A site that sets exposed hydrocarbon beside free backbone groups and acidic side chains asks a binder to bury the first without leaving the others short of polar partners. The Myb/SANT-like domain-containing protein from Brassica presented such a mixture, spread across helices, a strand edge and loops. The binder was an antibody Fv. All structures and changes in binding described here were computed, and none was measured.

Target sequence: MGDQEGKIKNQYISWSPEETKTLLRLLVDGVNQNWTDASGKFNKLTVEQRILPELNKICGSKKTFSQYKNKTKILKKKHKGFVDLLRFSSGFGWDKDTKKFTAPNEVWNEYLQGHKKDTYLRDDTFEDFEDLEKVYGQNIAKGNNTVGTYKKTLTMKLRCFEVKWL

Starting design: VH: EVQLVQSGAEVKKPGESLKISCKGSGYTSVFIQIGWVRQMPGKGLEWMGIIQIYYGGIRYSPSFQGQVTISADKSITTAYLQWSSLKASDTAMYYCARISVVISSDDLYWGQGTLVTVSS VL: DIVMTQTPLSSPVTLGQPASISCRSSQSLVFSRGYNLLSWLQQRPGQPPRLLIYKASNRASGVPDRFSGSGAGTDFTLKISRVEAEDVGVYYCMQQYHLHYTFGGGTKVEIK

Co-folded model of the target and the binder:
Amino acid sequence: MGDQEGKIKNQYISWSPEETKTLLRLLVDGVNQNWTDASGKFNKLTVEQRILPELNKICGSKKTFSQYKNKTKILKKKHKGFVDLLRFSSGFGWDKDTKKFTAPNEVWNEYLQGHKKDTYLRDDTFEDFEDLEKVYGQNIAKGNNTVGTYKKTLTMKLRCFEVKWL
Amino acid sequence: EVQLVQSGAEVKKPGESLKISCKGSGYTSVFIQIGWVRQMPGKGLEWMGIIQIYYGGIRYSPSFQGQVTISADKSITTAYLQWSSLKASDTAMYYCARISVVISSDDLYWGQGTLVTVSS
Amino acid sequence: DIVMTQTPLSSPVTLGQPASISCRSSQSLVFSRGYNLLSWLQQRPGQPPRLLIYKASNRASGVPDRFSGSGAGTDFTLKISRVEAEDVGVYYCMQQYHLHYTFGGGTKVEIK
Repeated sequence: MGDQEGKIKNQYISWSPEETKTLLRLLVDGVNQNWTDASGKFNKLTVEQRILPELNKICGSKKTFSQYKNKTKILKKKHKGFVDLLRFSSGFGWDKDTKKFTAPNEVWNEYLQGHKKDTYLRDDTFEDFEDLEKVYGQNIAKGNNTVGTYKKTLTMKLRCFEVKWL
Repeated sequence: EVQLVQSGAEVKKPGESLKISCKGSGYTSVFIQIGWVRQMPGKGLEWMGIIQIYYGGIRYSPSFQGQVTISADKSITTAYLQWSSLKASDTAMYYCARISVVISSDDLYWGQGTLVTVSS
Repeated sequence: DIVMTQTPLSSPVTLGQPASISCRSSQSLVFSRGYNLLSWLQQRPGQPPRLLIYKASNRASGVPDRFSGSGAGTDFTLKISRVEAEDVGVYYCMQQYHLHYTFGGGTKVEIK
């Protein structure tokens, strides 16, 4: 009885900050190990056999594939919102200390008039964006199956962080 | 270390087209933008516009809107400045600058400049 | 556009003496958390511009401590405590508060 109720409640409980960071780290490791398909997705088998067991061990959690799917949908939406701001980065700045987008009130008002469902961007911290870009950025990292082989080509294509020309 | 390498000097006639480039090397991120700056002979600096290389957002200074085209090829980390029909008044030094959207950053680096001379 | 008014246009100075350059913006440059998004650039003869000061008062890496920036809101000052021969050039203020970055008209510093 208690195990079933706990399992059901876990489907509706949000992810802690620590669980979210751990998930993203494991997904980044998976991208670096070329565990994604051609569309950049982790299939169910990979998530259930490699991602979730390690997350649940590290965090003491009981996250399921269904909870993973819901969480990654939320994370993809956050990534897209940040990308949209970068695409229209007039008057916006990234504050490294607060981890938030910031702009004068009039700039925010102008942007949100055309993006009414993006109000959360003003108050949300995007400290995980570097990892979100590695996982959900353009899926152009192909041809390498080992962690070491991602270095120059993949780093350049992810372009969130330091990149060198080959 | 960060480098912005611009294409070589150009000597052109009025009415000709031109596309100059600014190629980045060293560290790059999605926070980085490339701006273009004009400096006419003996004059000050004029901001022309800016492009977010990775995501393609472009903003022109009002006085340059419709006068030039800014573009990028993200696969080679290169920004471009282009004229469809040059005028003698386009004679100037053109700089690119790398700018971060990170507001606490000192990330502002300049290319070496491209001299464009337009004369008949 | 934010208009940046820079004075003087020319600053001839005796070697070893101080120089002071003023920049006024047509609106406040105070941004999030009180940052003033005003930069100072140096352009030596024949060279591209170089960042000296960002956020009104922070020296960029490698900039000698004889350069200092001050001011807030609409009024900003660049000071060179002891002008050296290598400081000859044109100095620009630049606002990064608004999308259409704008520059002051420049101040030529030269040895008299």

The prefixes H: and L: mark the heavy and light chains, each numbered sequentially, and unprefixed residues belong to the target. Initially, H:V30, H:F31 and H:Y55 lay against the helices, H:V101 and H:I103 paired with the backbone of W94, and L:R33 formed salt bridges with D95 and D97. Each trial applied swaps to the best design so far, the incumbent.

The first trial, H:T28->I + L:Y35->D, gave a large predicted loss. H:T28, in CDR-H1, had made no steady contact, whereas L:Y35, in CDR-L1, had hydrogen-bonded to D97. An aspartate there may have repelled D97, but the variant could not be placed reliably.

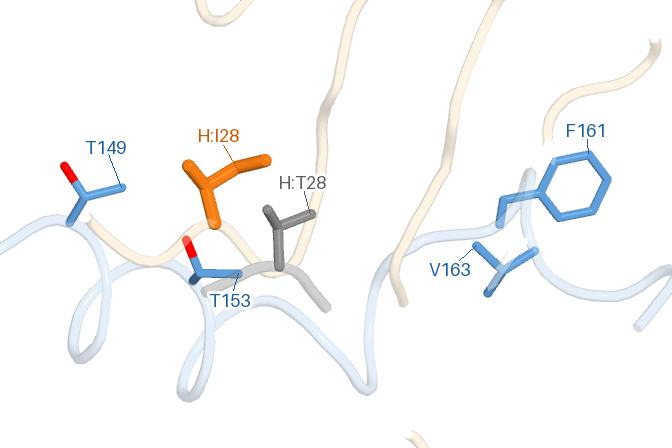
H:T28->I is shown with T149, T153, F161 and V163, the old side chain in gray, the new in orange and the target's residues in blue. Dashes in these pictures mark polar contacts in a single prediction; the text follows the consensus of the predictions, so the two can differ.

With H:Y55->Q + L:Y97->F, predicted affinity fell sharply. H:Y55, in CDR-H2, had rested on V83, L86 and R87 while hydrogen-bonding to E133, and L:Y97, in CDR-L3, had touched P104. No dependable binding geometry emerged, though glutamine would plausibly cover the helix less well than a ring.

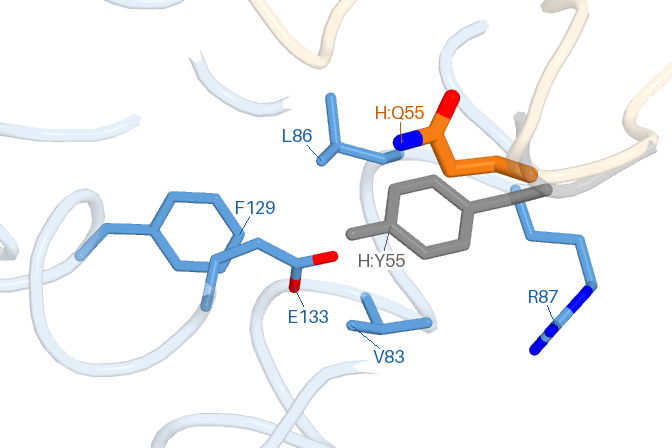
H:Y55->Q is overlaid on the earlier pose beside V83, L86, R87 and E133.

The CDR-H2 pair H:I53->Y + H:R59->I underperformed badly in silico. H:I53 had lacked a steady partner, while H:R59 had hydrogen-bonded to S90, as an isoleucine side chain cannot. The new pose was too uncertain to separate that loss from the tyrosine's added bulk.

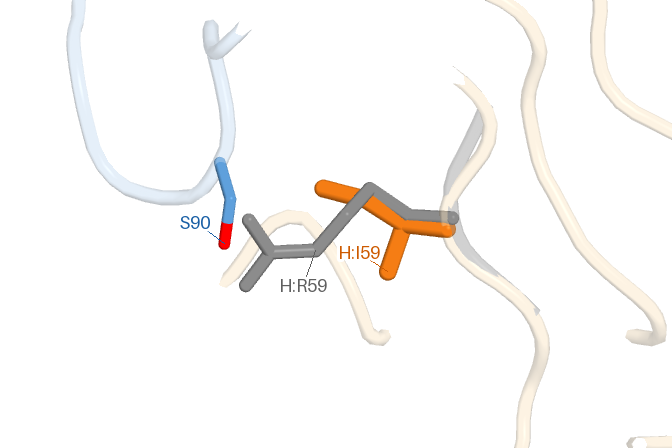
H:R59->I is overlaid on the earlier pose beside S90.

In CDR-H1, H:Y27->F + H:V30->L was predicted to bind more weakly. Only H:V30 had held steady contacts, with L86, F129 and E133. The longer leucine may have fitted there less well, although no trustworthy pose supported this.

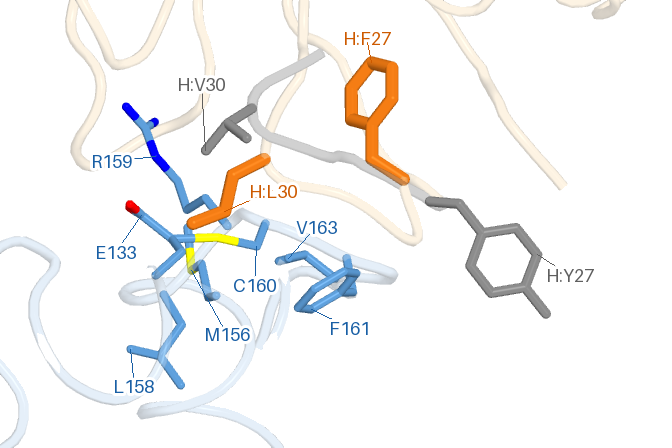
H:Y27->F + H:V30->L is overlaid on the earlier pose with E133, M156, L158 and F161.

Next, H:Y55->K + H:V101->I was predicted to destabilize the complex greatly. In CDR-H3, H:V101 had bonded to W94 through its backbone, which isoleucine could in principle preserve. Lysine offered E133 an opposite charge but gave up the ring lying on V83, L86 and R87, perhaps the greater cost. The variant's placement remained unresolved.

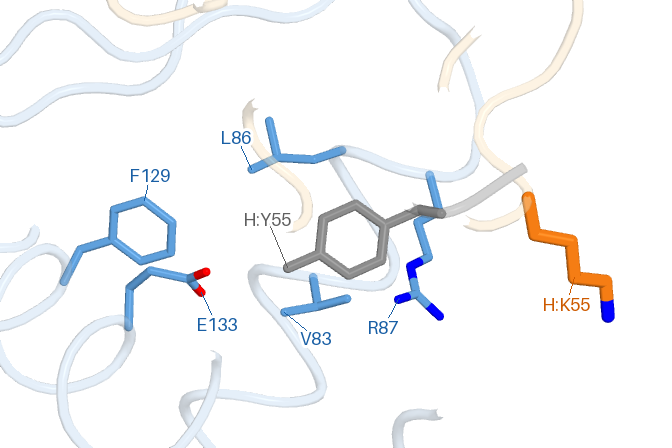
H:Y55->K is shown with V83, L86, R87, F129 and E133.

The pair H:Q33->Y + H:V102->D produced a large predicted gain and became the incumbent. In CDR-H1, glutamine's hydrogen bond to S89 gave way to a tyrosine that lay on S90 and bonded to the F92 backbone. In CDR-H3, aspartate kept valine's contact with W94 and also reached K96, hydrogen-bonding to its backbone. The pose shifted, bringing H:F31 against F101. Satisfying exposed backbone probably helped, though neither swap was tested alone.

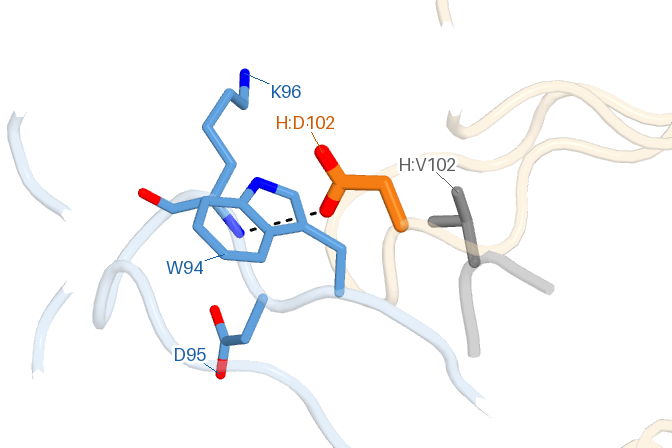
H:V102->D is shown with W94, D95 and K96.

On that background, H:F31->Y + H:D102->G lowered predicted affinity steeply. H:F31, in CDR-H1, had sat among the aromatic W94, F101 and F129, where a hydroxyl might be costly to bury. Glycine removed the side chain bonded to K96 and may have loosened CDR-H3. The new contacts could not be established.

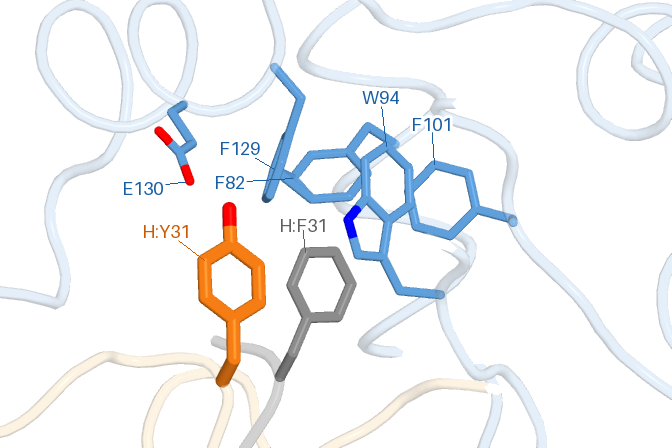
H:F31->Y is overlaid on the earlier pose among F82, W94, F101 and F129.

The combination H:F31->Y + L:F31->Y was predicted to bind far more weakly. H:Y31 retained W94 and F129 but exchanged F101 for F82 and E130. In CDR-L1, L:Y31 stayed on T102, A103 and P104 and added hydrogen bonds to T102 and A103. These richer contacts did not explain the loss, although removing water from the hydroxyls may have cost more than the bonds repaid.

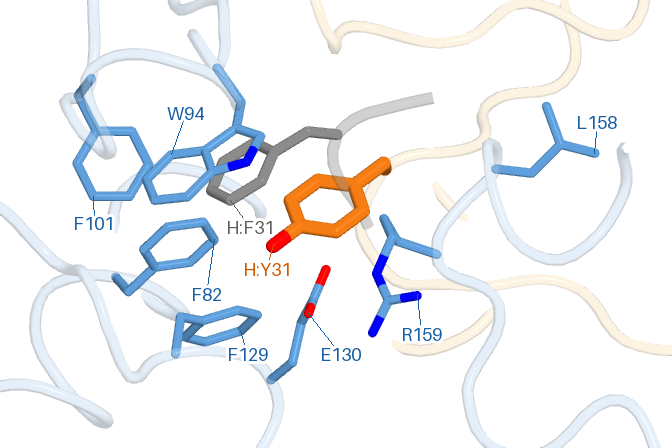
H:F31->Y is shown with F82, W94, F101, F129 and E130.

A predicted loss followed H:V30->T + L:L99->T. H:V30 had touched L86, F129, E133 and I140, whereas threonine, similar in shape but polar, kept only I140. In CDR-L3, L:T99 preserved the G91 contact and bonded to the S90 backbone, while H:R59 no longer packed against either residue. The lost packing possibly outweighed the new bond.

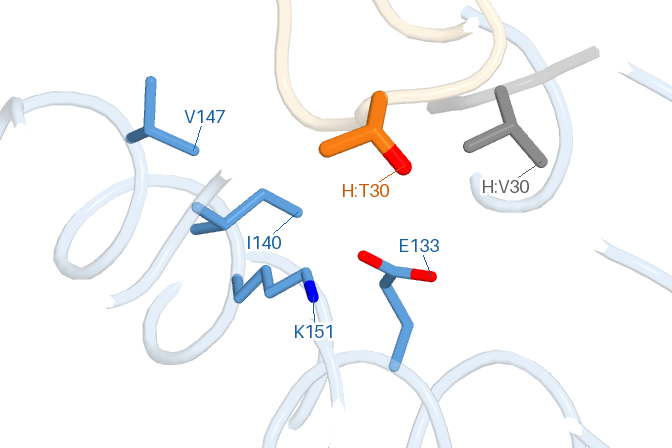
H:V30->T is shown with E133, I140, V147 and K151, the old binder overlaid on the new pose.

The variant H:D102->V + L:F31->Y underperformed the incumbent in silico. The restored valine touched W94 and K96 but lacked the hydrogen bond to K96. L:Y31 bonded to the backbone of G91, G93 and T102, while H:Y33 switched from the F92 backbone to that of L86. This was consistent with a useful aspartate, an unfavorable light-chain tyrosine, or both.

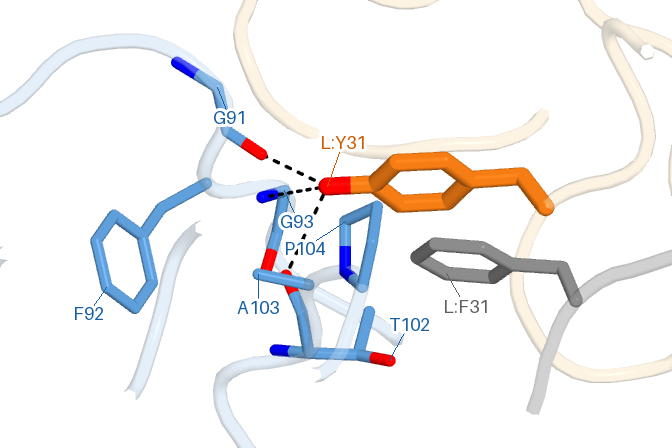
L:F31->Y is shown with G91, G93, T102, A103 and P104.

Predicted affinity was essentially unchanged by H:Y27->R + H:S104->N, and the incumbent stood. Neither side chain at H:27 engaged the target steadily. In CDR-H3, serine had only grazed K96 and D97, and asparagine found a hydrogen bond to D95, without evident net benefit.

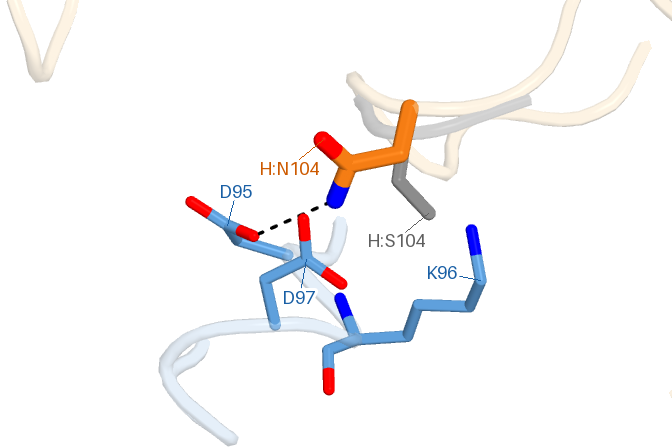
H:S104->N is shown with D95, K96 and D97, the old binder overlaid on the new pose.

For H:D102->F + H:I103->P, the predicted loss was large. These CDR-H3 positions left W94, D95 and K96 for a different surface around W35. Proline lacks a backbone amide hydrogen and may have broken the pairing with W94, while phenylalanine could not reproduce aspartate's bond to K96.

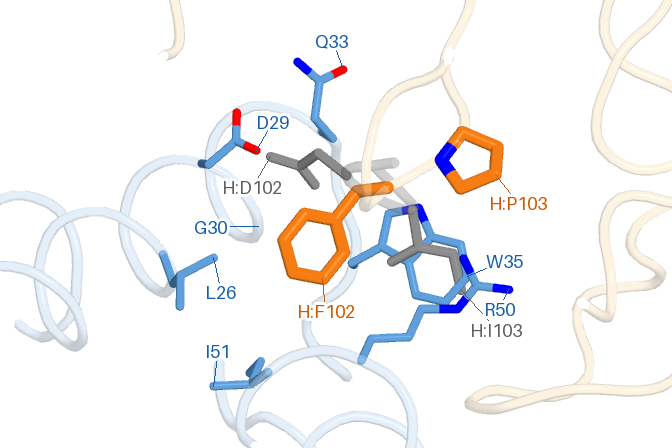
H:D102->F + H:I103->P is shown with D29, Q33, W35 and I51, the old binder overlaid on the new pose.

The swaps H:Y55->R + L:L99->F were predicted to destabilize the complex severely. Arginine formed a salt bridge with E133 and kept V83, but lost L86 and R87. L:F99 spread from G91 onto S90 and F92, both of which H:Y33 relinquished. Charge pairing seemed a poor substitute for the tyrosine ring, though competition from the phenylalanine could also have mattered.

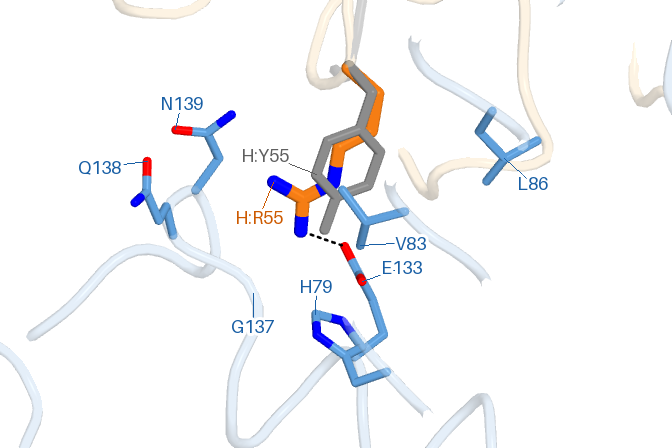
H:Y55->R is shown with H79, V83, L86 and E133.

With H:S104->Q + L:L99->D, predicted affinity rose, and both swaps were carried forward. Glutamine reached farther than serine, lying against K96 and hydrogen-bonding to D97. Where leucine had touched G91, aspartate met S89, S90 and Y150, bonding to S89 and, through its backbone, to Y150. As the pose shifted, H:I58 paired with the G148 backbone, H:Y33 traded F92 for L86, and H:F31 left F101. Better polar matching to the loops offered a plausible explanation, with credit assignable only to the pair.

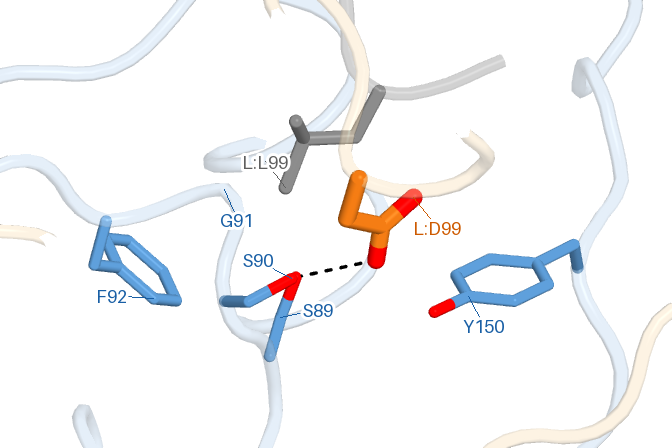
L:L99->D is shown with S89, S90, G91, F92 and Y150.

Against this incumbent, H:F31->M + H:D102->W underperformed heavily in silico. H:F31 had contacted F82, L86 and W94, whereas methionine reached only F129. Tryptophan leaned on W94 and K96, which aspartate by then merely brushed, but the pairing of H:I58 with G148 disappeared. Extra bulk in CDR-H3 apparently did not offset the contacts lost elsewhere.

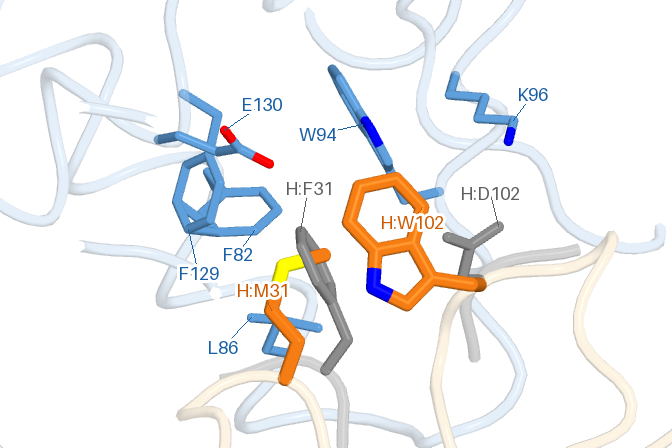
H:F31->M + H:D102->W is shown with F82, L86, W94, K96 and F129, the old binder overlaid on the new pose.

The pair H:F31->P + H:Y54->N was predicted to bind much more weakly. Proline touched L86, F129 and E133 but abandoned F82 and W94. In CDR-H2, H:Y54 had made no steady contact, and asparagine only skimmed Q138 and I140. H:Y33 also lost L86 and H:I58 lost G148, suggesting a disturbance beyond the missing aromatic packing.

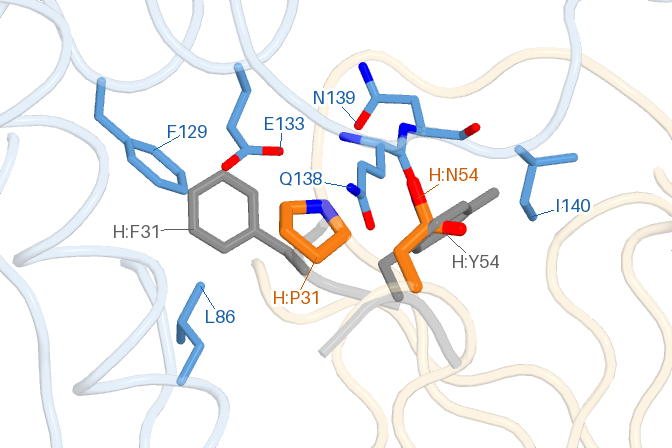
H:F31->P + H:Y54->N is shown with L86, F129, E133, Q138 and I140, the old binder overlaid on the new pose.

The best design overall carried H:Q33->Y + H:V102->D + H:S104->Q + L:L99->D. It far outperformed the start in silico, with moderate confidence in its modelled interface.

Final design: VH: EVQLVQSGAEVKKPGESLKISCKGSGYTSVFIYIGWVRQMPGKGLEWMGIIQIYYGGIRYSPSFQGQVTISADKSITTAYLQWSSLKASDTAMYYCARISVDIQSDDLYWGQGTLVTVSS VL: DIVMTQTPLSSPVTLGQPASISCRSSQSLVFSRGYNLLSWLQQRPGQPPRLLIYKASNRASGVPDRFSGSGAGTDFTLKISRVEAEDVGVYYCMQQYHDHYTFGGGTKVEIK

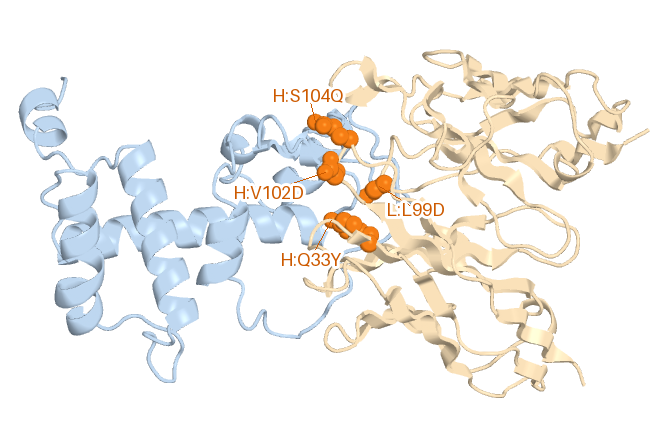
The whole final complex is shown with the target in pale blue, the binder in pale orange and the side chains that differ from the start as orange spheres.

Although paired swaps left individual contributions uncertain, the predictions favored nonpolar cover for the helical patch: a compact valine at H:30, phenylalanine at H:31 against F82, L86 and W94, and tyrosine at H:55, whose hydroxyl could also serve E133. Along the strand, they retained backbone pairing from H:V101 and H:I103 to W94, flanked by L:F31 on T102 to P104 and the positive L:R33 at D95 and D97. Around the loops, they favored hydrogen-bonding side chains, namely tyrosine at H:33, aspartate at H:102 and L:99, and glutamine at H:104. The final model also paired the backbones of H:I58 and framework H:Y60 with the stretch from N145 to Y150, and bridged H:R59 to E110. The predictions disfavored variants that replaced H:F31 or H:Y55, enlarged H:V30 or made it polar, added a hydroxyl to L:F31, or placed proline at H:103 or an acid at L:35, even where new hydrogen bonds or a salt bridge appeared.